Varying an antibody Fv against a cyanobacterial DUF2007 protein

An arginine at the start of a target helix met both chains of the starting antibody Fv, through a salt bridge, hydrogen bonds and aromatic packing. The target was a DUF2007 domain-containing protein from Cyanobacteriota. All structures and outcomes here were computed rather than measured, and real binding may differ.

Target sequence: MSERVYYNPRMPLAVYRELAAHLQLLDGVSVRLLPQTCSHFDYGLSQIAGIAVAVPPTLDRDAQARCEEILEHYGLQHGGWQC

Starting design: VH: EVQLVESGGGLVQPGGSLRLSCAASGFTFGPYWDNWVRQAPGKGLEWVGEISTKLLGYTTHYAESVKGRFTISRDDSKNSLYLQMNSLKTEDTAVYYCARLEYRFINDRLHATDGSPWGQGTTVTVSS VL: DIVMTQTPLSLSVTPGQPASISCKSSQSLVDSDGTTFLNWVLQKPGQSPQRLIYEVSNRVSGVPDRFSGSGSGTDFTLKISRVEAEDVGVYYCMQDFYFVTFGQGTKLEIK

A model of the two together, with the target as the first chain:
């Protein structure tokens, strides 16, 4: 199972929770939220820096496309992803 | 409309290497997978492998006949897809096509699209 | 791997007569949302492949309505209601549900 990390240090915690819930509806997909590790305080930074997404290699085309659509939807609303 | 053009084919000896390119023009708005497909002389179409988009991590999958010898990659800054072929065998002799499979969501369901283009092919000959 | 099996492998047809090509997949091509990932591809002599039909029955723009696709699950059929000289070539079924695989191809010739 390969894991990809998607960074957006300004996306709010509530949005990350919604994103994680959507991704976990896909069979075999698991996620973990990555805490913000910035050493200096920045009011624009979220408590969460990113999301790690583990996608099983057996995921069919529909589920893979769904995963991309979900990630893109949330990324566009909040300035995009750094991969 | 997306157009694909392959290049880099040629004559190579067994055990040699060759790199094919596929230049894409135009833009795909939905999810897509780029593929290499080959056709040996007088034979049918054989899928070689695929690569996903940047957002899905450029993940690749290969047919068993080429796994470990062929590598698919892409360079989005050049809008190009590549096939690195190593340890070539005579049975790798074929016309190589690139093809894009495009999809979109309609009413929360994934559908194929009408615009899944194929390139015109490039010929690889592996011969002593 | 999903295996695609076509019959017949060769077909010789008098112009104006119908033709029918069968394709069977080794497992269902239907996703959880009900979409079926089955395509028909034509390669005319000396040309690159081109898709005729996607999702079982949807014709690609510009494909004549004499081409029709049908089927469900694992059993699919391409029909040409009235074969014309321009229809000669090799027809492949292709699944894109789990990676990509092609049938063996069916060569259509004119008698």
């Amino acid at each position: 199972m390969s894991e990809r990390v998607y960074y957006n240090p300004r996306m709010p915690l509530a949005v990350y929770r919604e994103l994680a819930a959507h991704l976990q509806l896909l069979d075999g997909v698991s996620v973990r939220l990555l805490p913000q590790t910035c050493s200096h305080f920045d009011y624009g930074l979220s408590q969460i820096a990113g999301i790690a997404v583990a996608v099983p290699p057996t995921l069919d085309r529909d589920a893979q496309a769904r995963c991309e659509e979900i990630l893109e939807h949330y990324g566009l609303q909040h300035g995009g992803w750094q991969c | 409309e997306v157009q694909l053009v392959e290049s880099g084919g040629g004559l190579v000896q067994p055990g040699g290497s060759l790199r094919l390119s596929c230049a894409a023009s135009g833009f795909t708005f939905g999810p897509y997978w780029d593929n290499w497909v080959r056709q040996a002389p007088g034979k049918g179409l054989e899928w070689v492998g695929e690569i996903s988009t940047k957002l899905l991590g450029y993940t690749t999958h290969y047919a068993e006949s080429v796994k470990g010898r062929f590598t698919i990659s892409r360079d989005d800054s050049k809008n190009s897809l590549y096939l690195q072929m190593n340890s070539l065998k005579t049975e790798d002799t074929a016309v190589y096509y690139c093809a894009r499979l495009e999809y979109r969501f309609i009413n929360d369901r994934l559908h194929a699209t009408d615009g899944s283009p194929w390139g015109q092919g490039t010929t690889v000959t592996v011969s002593s | 791997d999903i295996v695609m099996t076509q019959t017949p492998l060769s077909l010789s047809v008098t112009p104006g007569q119908p033709a029918s090509i069968s394709c069977k997949s080794s497992q269902s091509l239907v996703d959880s949302d009900g979409t079926t990932f089955l395509n028909w591809v034509l390669q005319k002599p000396g040309q690159s492949p081109q898709r005729l039909i996607y999702e079982v029955s949807n014709r690609v723009s510009g494909v004549p309505d004499r081409f029709s696709g049908s089927g469900s699950g694992t059993d699919f059929t391409l029909k040409i209601s009235r074969v014309e000289a321009e229809d000669v070539g090799v027809y492949y079924c292709m699944q894109d549900f789990y990676f990509v695989t092609f049938g063996q191809g069916t060569k259509l010739e004119i008698k």

Binder residues carry H: for the heavy chain or L: for the light chain, target residues have no prefix, and numbering is sequential along each chain. The arginine was Arg61, and its helix went on to present Asp62, the small Ala65, the basic Arg66 and an acidic patch of Glu68, Glu69 and Glu72. Each variant was made from the current lead, initially the starting design, and compared with it.

The first variant was H:L55H + H:L110I + L:F97H. H:Leu55 lay against Tyr6, Glu68, Leu71 and Glu72, H:Leu110 against Asp62 and Ala65, and L:Phe97 against Asp60. For binding to the target, the combination was predicted to be detrimental. The variant could not be placed reliably, so its contacts were unknown, but polar histidines may have suited these packing sites poorly.

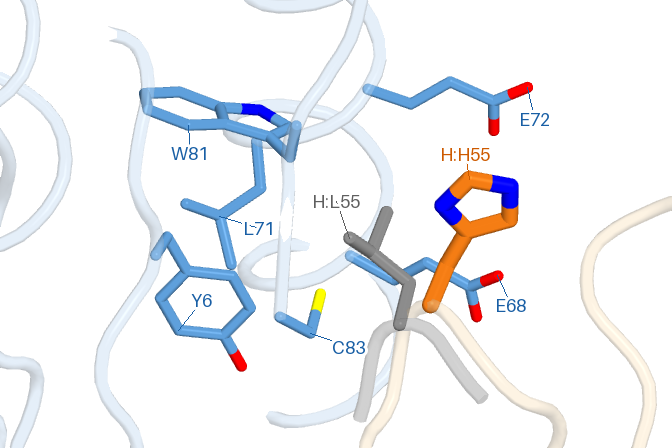
H:L55H overlaid on the lead's pose near Tyr6, Glu68, Leu71 and Glu72, with the old side chain gray, the new one orange and target residues blue. The close-ups each come from a single predicted structure, whose polar contacts are dashed; only those that persist from model to model count as bonds in the text.

In H:E50I + H:L56Y + H:G57L, the original glutamate formed a salt bridge with Arg61, the leucine touched Glu68, and the glycine grazed Arg4. The prediction classed this variant as affinity-reducing. Its binding geometry was uncertain, although isoleucine cannot balance an arginine's charge, and the larger residues may have crowded CDR-H2.

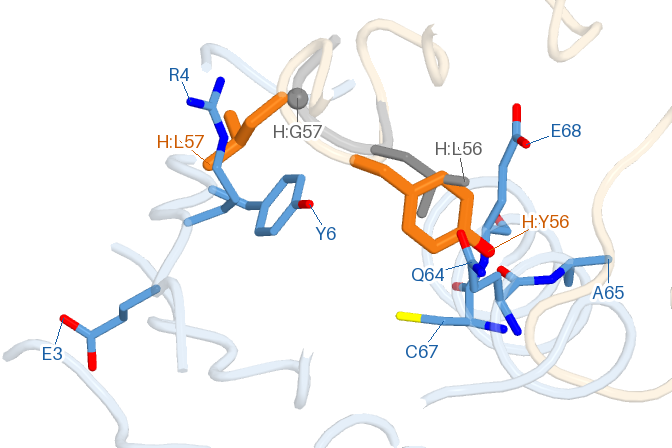
H:L56Y + H:G57L overlaid on the lead's pose near Arg4, Tyr6, Gln64 and Glu68.

H:E50D + H:F105Y shortened the acidic partner of Arg61 and added a hydroxyl to the ring resting on Ala65, Arg66 and Glu69. Predicted association was disfavored relative to the current lead. No dependable complex emerged. Aspartate keeps the charge but reaches less far, which might have strained the salt bridge.

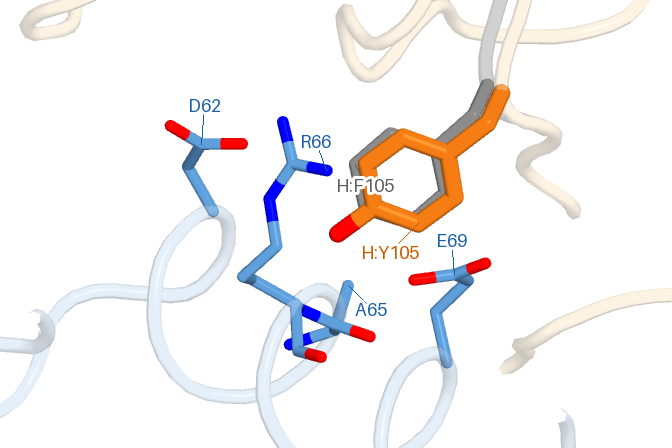
H:F105Y beside Asp62, Ala65, Arg66 and Glu69.

H:L110P + L:Y98E replaced the leucine covering Asp62 and Ala65 and the tyrosine touching Thr58. The modelled effect on binding was detrimental, and the new contacts were unresolved. Proline may have distorted CDR-H3, while glutamate may have brought unwelcome negative charge toward Asp60.

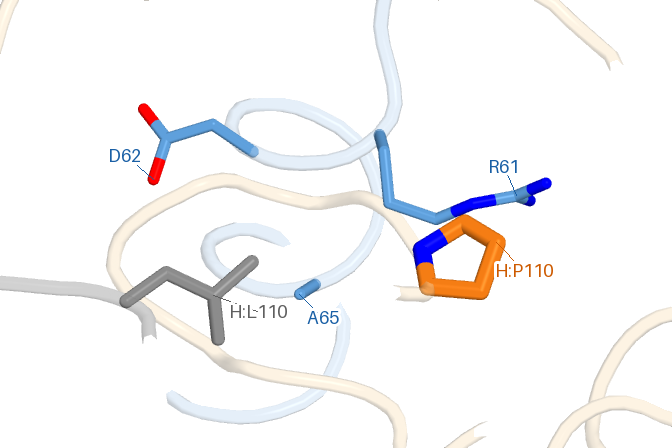
H:L110P superimposed on the lead's pose near Arg61, Asp62 and Ala65.

H:P31Y + H:F105I changed residues that both rested on Ala65, the phenylalanine also reaching Arg66 and Glu69. The computed classification was affinity-reducing. The variant's position on the helix was unclear, but a branched isoleucine might cover this surface less well than a flat ring.

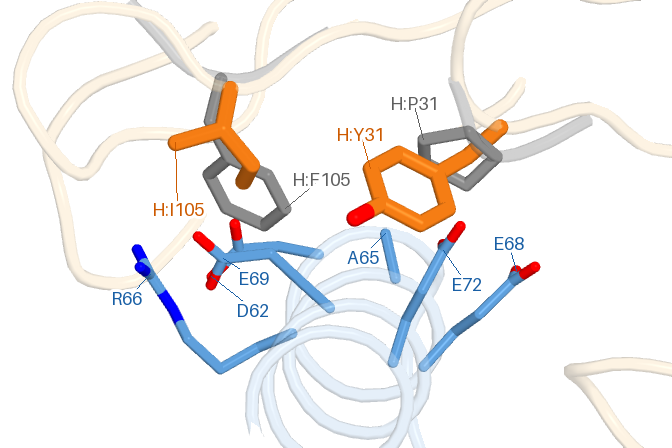
H:P31Y + H:F105I overlaid on the lead's pose near Ala65, Arg66, Glu68 and Glu69.

Next came H:L110Y + L:D33Y + L:F99E. H:Leu110 touched Asp62 and Ala65, L:Asp33 paired with Arg66 while lying near the like-charged Asp62, and L:Phe99 brushed Arg61. Association was expected to be weaker than for the current lead. No reliable structure resulted. Any relief of repulsion at Asp62 may have been outweighed by the missing salt bridge or the other mutations.

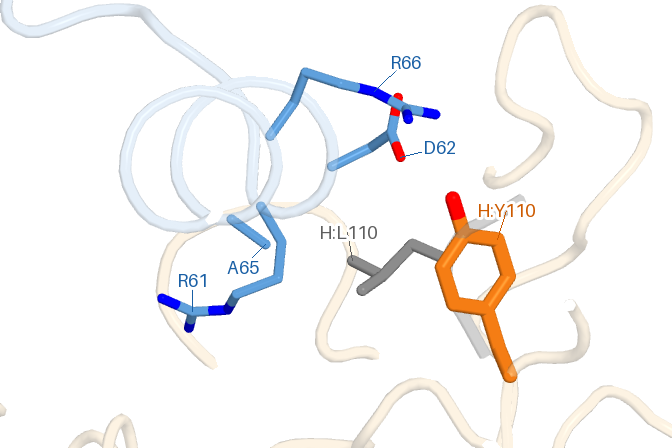
H:L110Y superimposed on the lead's pose near Arg61, Asp62, Ala65 and Arg66.

H:F105Y + H:D108I + L:V100T altered the ring lying over Arg66, the aspartate holding that arginine by a salt bridge and a backbone hydrogen bond, and a valine at the fringe of Arg61. The set was predicted to be detrimental to binding. Its contacts could not be assigned, though removing a countercharge for Arg66 was a plausible cost.

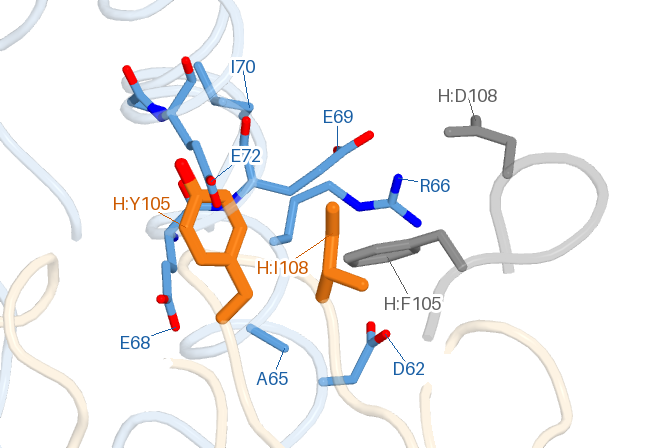
H:F105Y + H:D108I overlaid on the lead's pose near Asp62, Ala65, Arg66 and Glu69.

In H:L56D + H:Y103W + H:D108I, the old leucine touched Glu68, the tyrosine packed against and hydrogen-bonded to Arg61, and the aspartate paired with Arg66. The prediction was again affinity-reducing, with no trustworthy placement. Chemistry suggested several liabilities: an acid beside Glu68, and the loss of polar partners for both arginines.

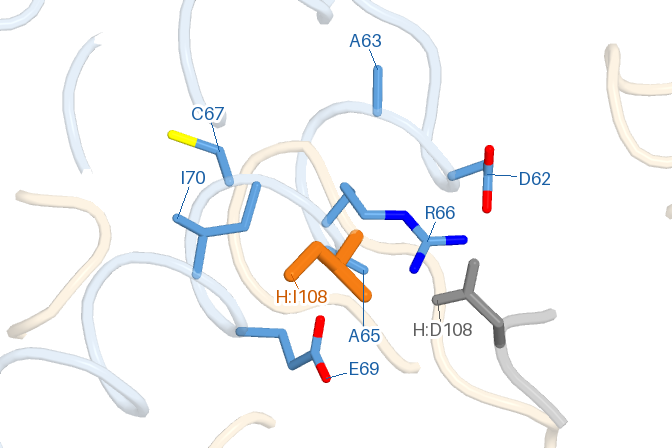
H:D108I superimposed on the lead's pose near Asp62, Arg66 and Glu69.

H:P31R + H:A112S replaced the CDR-H1 proline resting on Ala65 and a CDR-H3 alanine with no lasting target contact. Predicted association was strongly favored over the current lead, and this variant took its place, carrying both mutations forward. H:Arg31 packed against Glu68 and Glu69 and formed salt bridges with Glu68 and Glu72, while L:Phe37 gained contact with Arg61. A long, positive side chain reaching the acidic patch was the likeliest explanation. H:Ser112 made no persistent contact, but an indirect contribution could not be excluded.

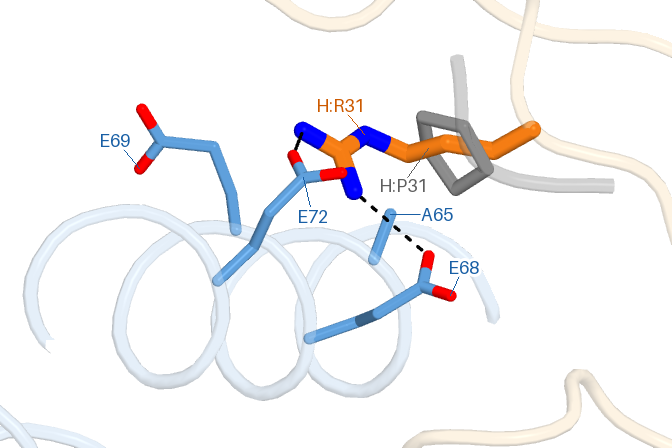
H:P31R beside Ala65, Glu68, Glu69 and Glu72.

H:W33M + H:E50D + H:L55F followed. H:Trp33 lay across Arg61, Gln64 and Ala65 and hydrogen-bonded to Gln64, H:Glu50 paired with Arg61, and H:Leu55 sat by Tyr6 and Leu71. For binding, the combination was computed to be highly detrimental. The interface was left undefined. A shorter acid or an oversized ring beside Tyr6 could have contributed, and the methionine's role could not be separated from theirs.

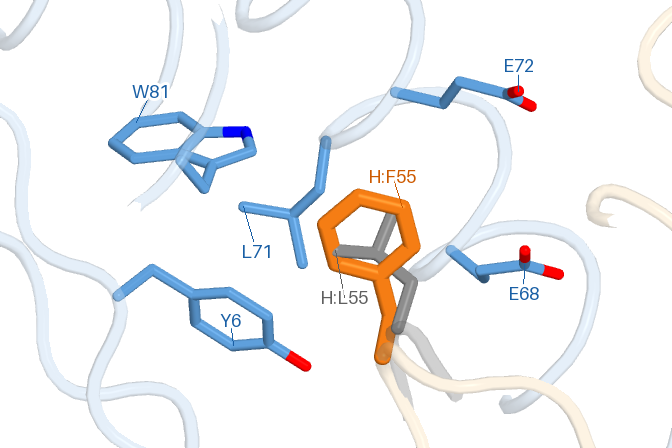
H:L55F among Tyr6, Glu68, Leu71, Glu72 and Trp81.

In H:G115Y + L:D31S + L:F99P, the glycine had no regular target contact, the aspartate pressed against the like-charged Asp62, and the phenylalanine skimmed Pro57 and Arg61. The predicted classification was affinity-neutral, so the lead was retained. L:Ser31 still touched Asp62, while neither H:Tyr115 nor L:Pro99 consistently engaged the target. L:Tyr98 shifted from Thr58 to Asp60, and L:Phe37 lost Arg61. Reduced repulsion may have been offset by lost packing.

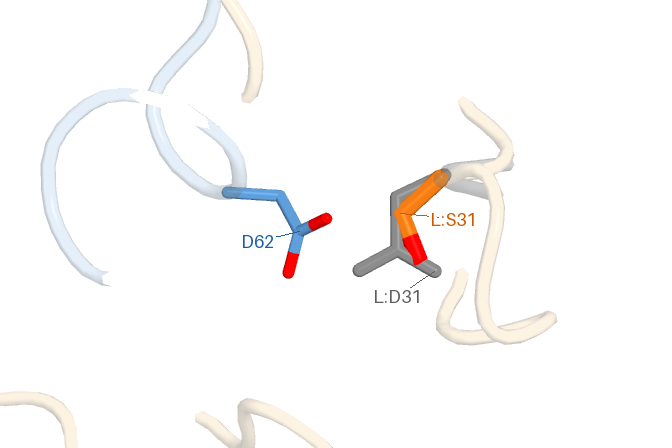
L:D31S beside Asp62.

H:W33K + H:L110F + L:V100R changed the surroundings of Arg61, which the tryptophan and leucine both packed against and the valine only grazed. Modelled association was strongly disfavored relative to the current lead. No clear binding mode was found, but new positive charges near Arg61 could have repelled it, and phenylalanine may have fitted poorly over Ala65.

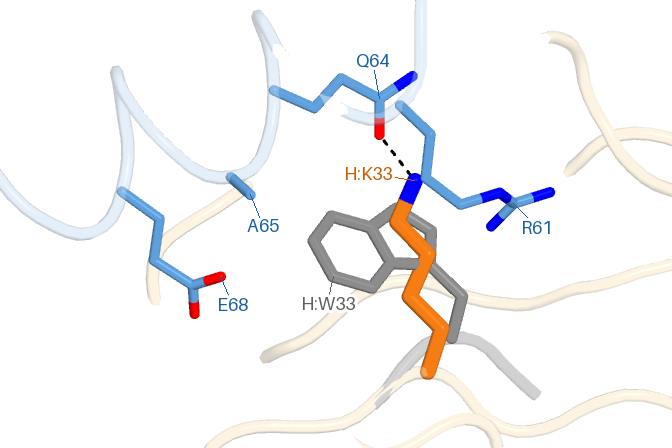
H:W33K beside Arg61, Gln64, Ala65 and Glu68.

H:R31M + H:L55R + H:F105I replaced the arginine bridging Glu68 and Glu72, the leucine against Tyr6 and Leu71, and the ring over Ala65, Arg66 and Glu69. The expected effect on binding was severely detrimental, and the geometry remained uncertain. Methionine offers length without charge, so it could not keep the salt bridges, and an arginine in the leucine's partly hydrophobic site apparently did not compensate.

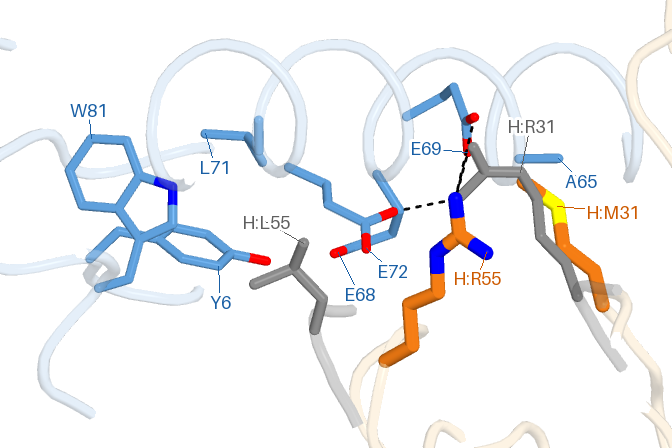
H:R31M + H:L55R among Tyr6, Glu68, Glu69, Leu71 and Glu72.

H:W33Y + H:Y103E + L:F37Y altered aromatic residues that all leaned on Arg61, with H:Tyr103 also hydrogen-bonding to it. The prediction classed the variant as strongly affinity-reducing and gave no dependable contacts. Although glutamate can pair with arginine, it may have been a poor substitute for the tyrosine's reach and broad packing surface.

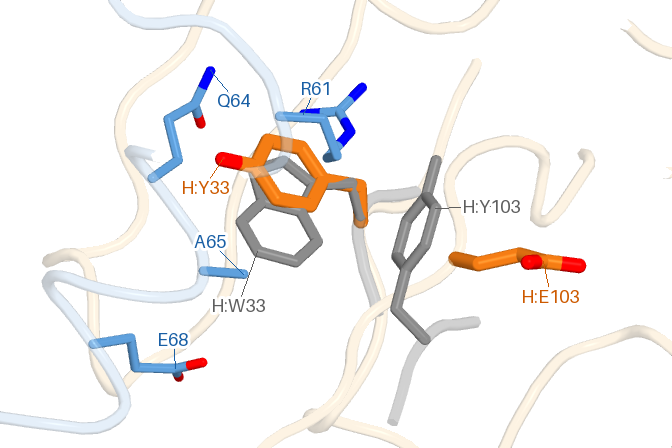
H:W33Y + H:Y103E overlaid on the lead's pose near Arg61, Gln64 and Ala65.

In H:W33T + H:T113V + L:D31S, the tryptophan covered Arg61, Gln64 and Ala65, the threonine had no lasting target contact, and the aspartate adjoined Asp62. Predicted association was favored over the current lead, and the variant became the new lead. H:Thr33 only brushed Arg61 and Gln64, H:Val113 made no persistent contact, and L:Ser31 touched Asp62 without repelling it. H:Arg31 gained packing on Ala65 and a salt bridge with Glu69, and L:Asp96 gained a backbone hydrogen bond to Arg61, while H:Leu56 lost Cys67 and H:Leu110 lost Arg61. Less bulk and less repulsion may together have let the helix settle better. No mutation was isolated, however, and L:D31S had also appeared in a neutral variant.

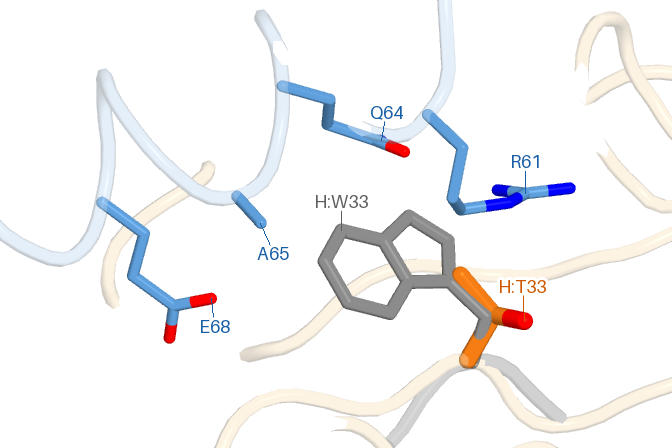
H:W33T beside Arg61, Gln64, Ala65 and Glu68.

H:E50W + H:L55H replaced the salt-bridge partner of Arg61 and the leucine nestled among Tyr6, Glu68, Leu71 and Glu72. For binding, the pair was predicted to be highly detrimental. The complex could not be modelled with confidence, but a bulky, uncharged ring by Arg61 and a polar ring by Leu71 were both plausible causes.

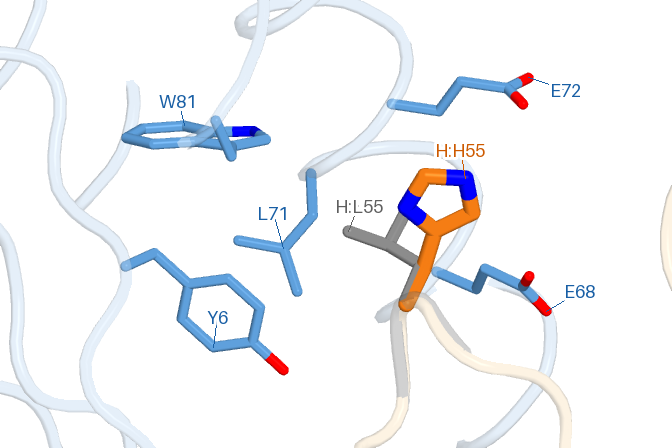
H:L55H superimposed on the lead's pose near Tyr6, Glu68, Leu71 and Glu72.

H:R31H + H:F105E changed the arginine now paired with Glu68, Glu69 and Glu72 and the phenylalanine over Ala65, Arg66 and Glu69. The computed classification was strongly affinity-reducing, with the new contacts undetermined. Histidine is shorter than arginine and mostly uncharged at neutral pH, so it probably served the acidic patch poorly, while the added glutamate may have repelled Glu69.

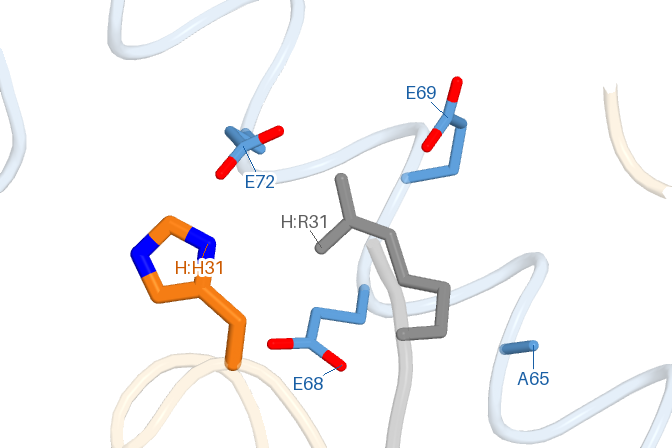
H:R31H overlaid on the lead's pose near Ala65, Glu68, Glu69 and Glu72.

The best design overall carried H:P31R + H:W33T + H:A112S + H:T113V + L:D31S. It was predicted to bind far better than the starting design, and its interface was modelled with confidence.

Final design: VH: EVQLVESGGGLVQPGGSLRLSCAASGFTFGRYTDNWVRQAPGKGLEWVGEISTKLLGYTTHYAESVKGRFTISRDDSKNSLYLQMNSLKTEDTAVYYCARLEYRFINDRLHSVDGSPWGQGTTVTVSS VL: DIVMTQTPLSLSVTPGQPASISCKSSQSLVSSDGTTFLNWVLQKPGQSPQRLIYEVSNRVSGVPDRFSGSGSGTDFTLKISRVEAEDVGVYYCMQDFYFVTFGQGTKLEIK

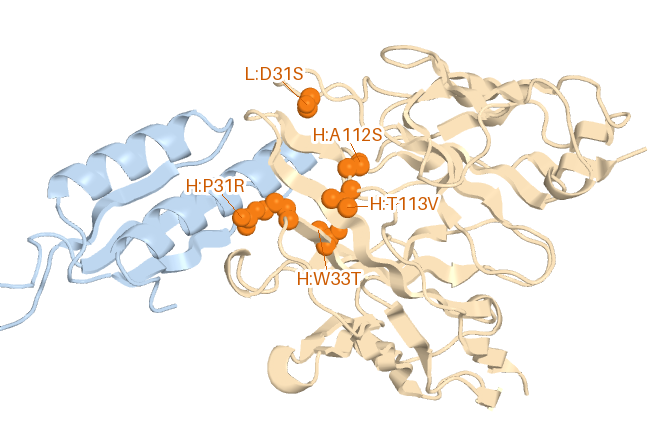
The whole final complex, with the target pale blue, the binder pale orange and side chains that differ from the start as orange spheres.

The predictions favored a binder that matched the charges along the target helix. At the acidic end, this meant a long, positive side chain, H:Arg31, facing Glu68, Glu69 and Glu72. Arg66 was met by the acids H:Asp108 and L:Asp33. Arg61 was held by H:Glu50, the rings of H:Tyr103 and L:Phe37, and backbone hydrogen bonds involving L:Asp96, L:Phe97 and L:Phe99.

Around these polar contacts, the favored design kept hydrophobic and aromatic packing: H:Leu55 by Tyr6 and Leu71, H:Phe105 and H:Leu110 around Ala65, and L:Phe97 and L:Tyr98 on the loop before the helix. A small H:Thr33 and an uncharged L:Ser31 beside Asp62 were favored as part of a combination.

Because mutations always came in groups, the warnings apply to patterns more than to single residues. The predictions disfavored variants that removed or shortened the acidic partners of Arg61 and Arg66, took the positive charge from H:Arg31, placed like charges together, or exchanged H:Leu55, H:Phe105 or H:Leu110, even for similar side chains.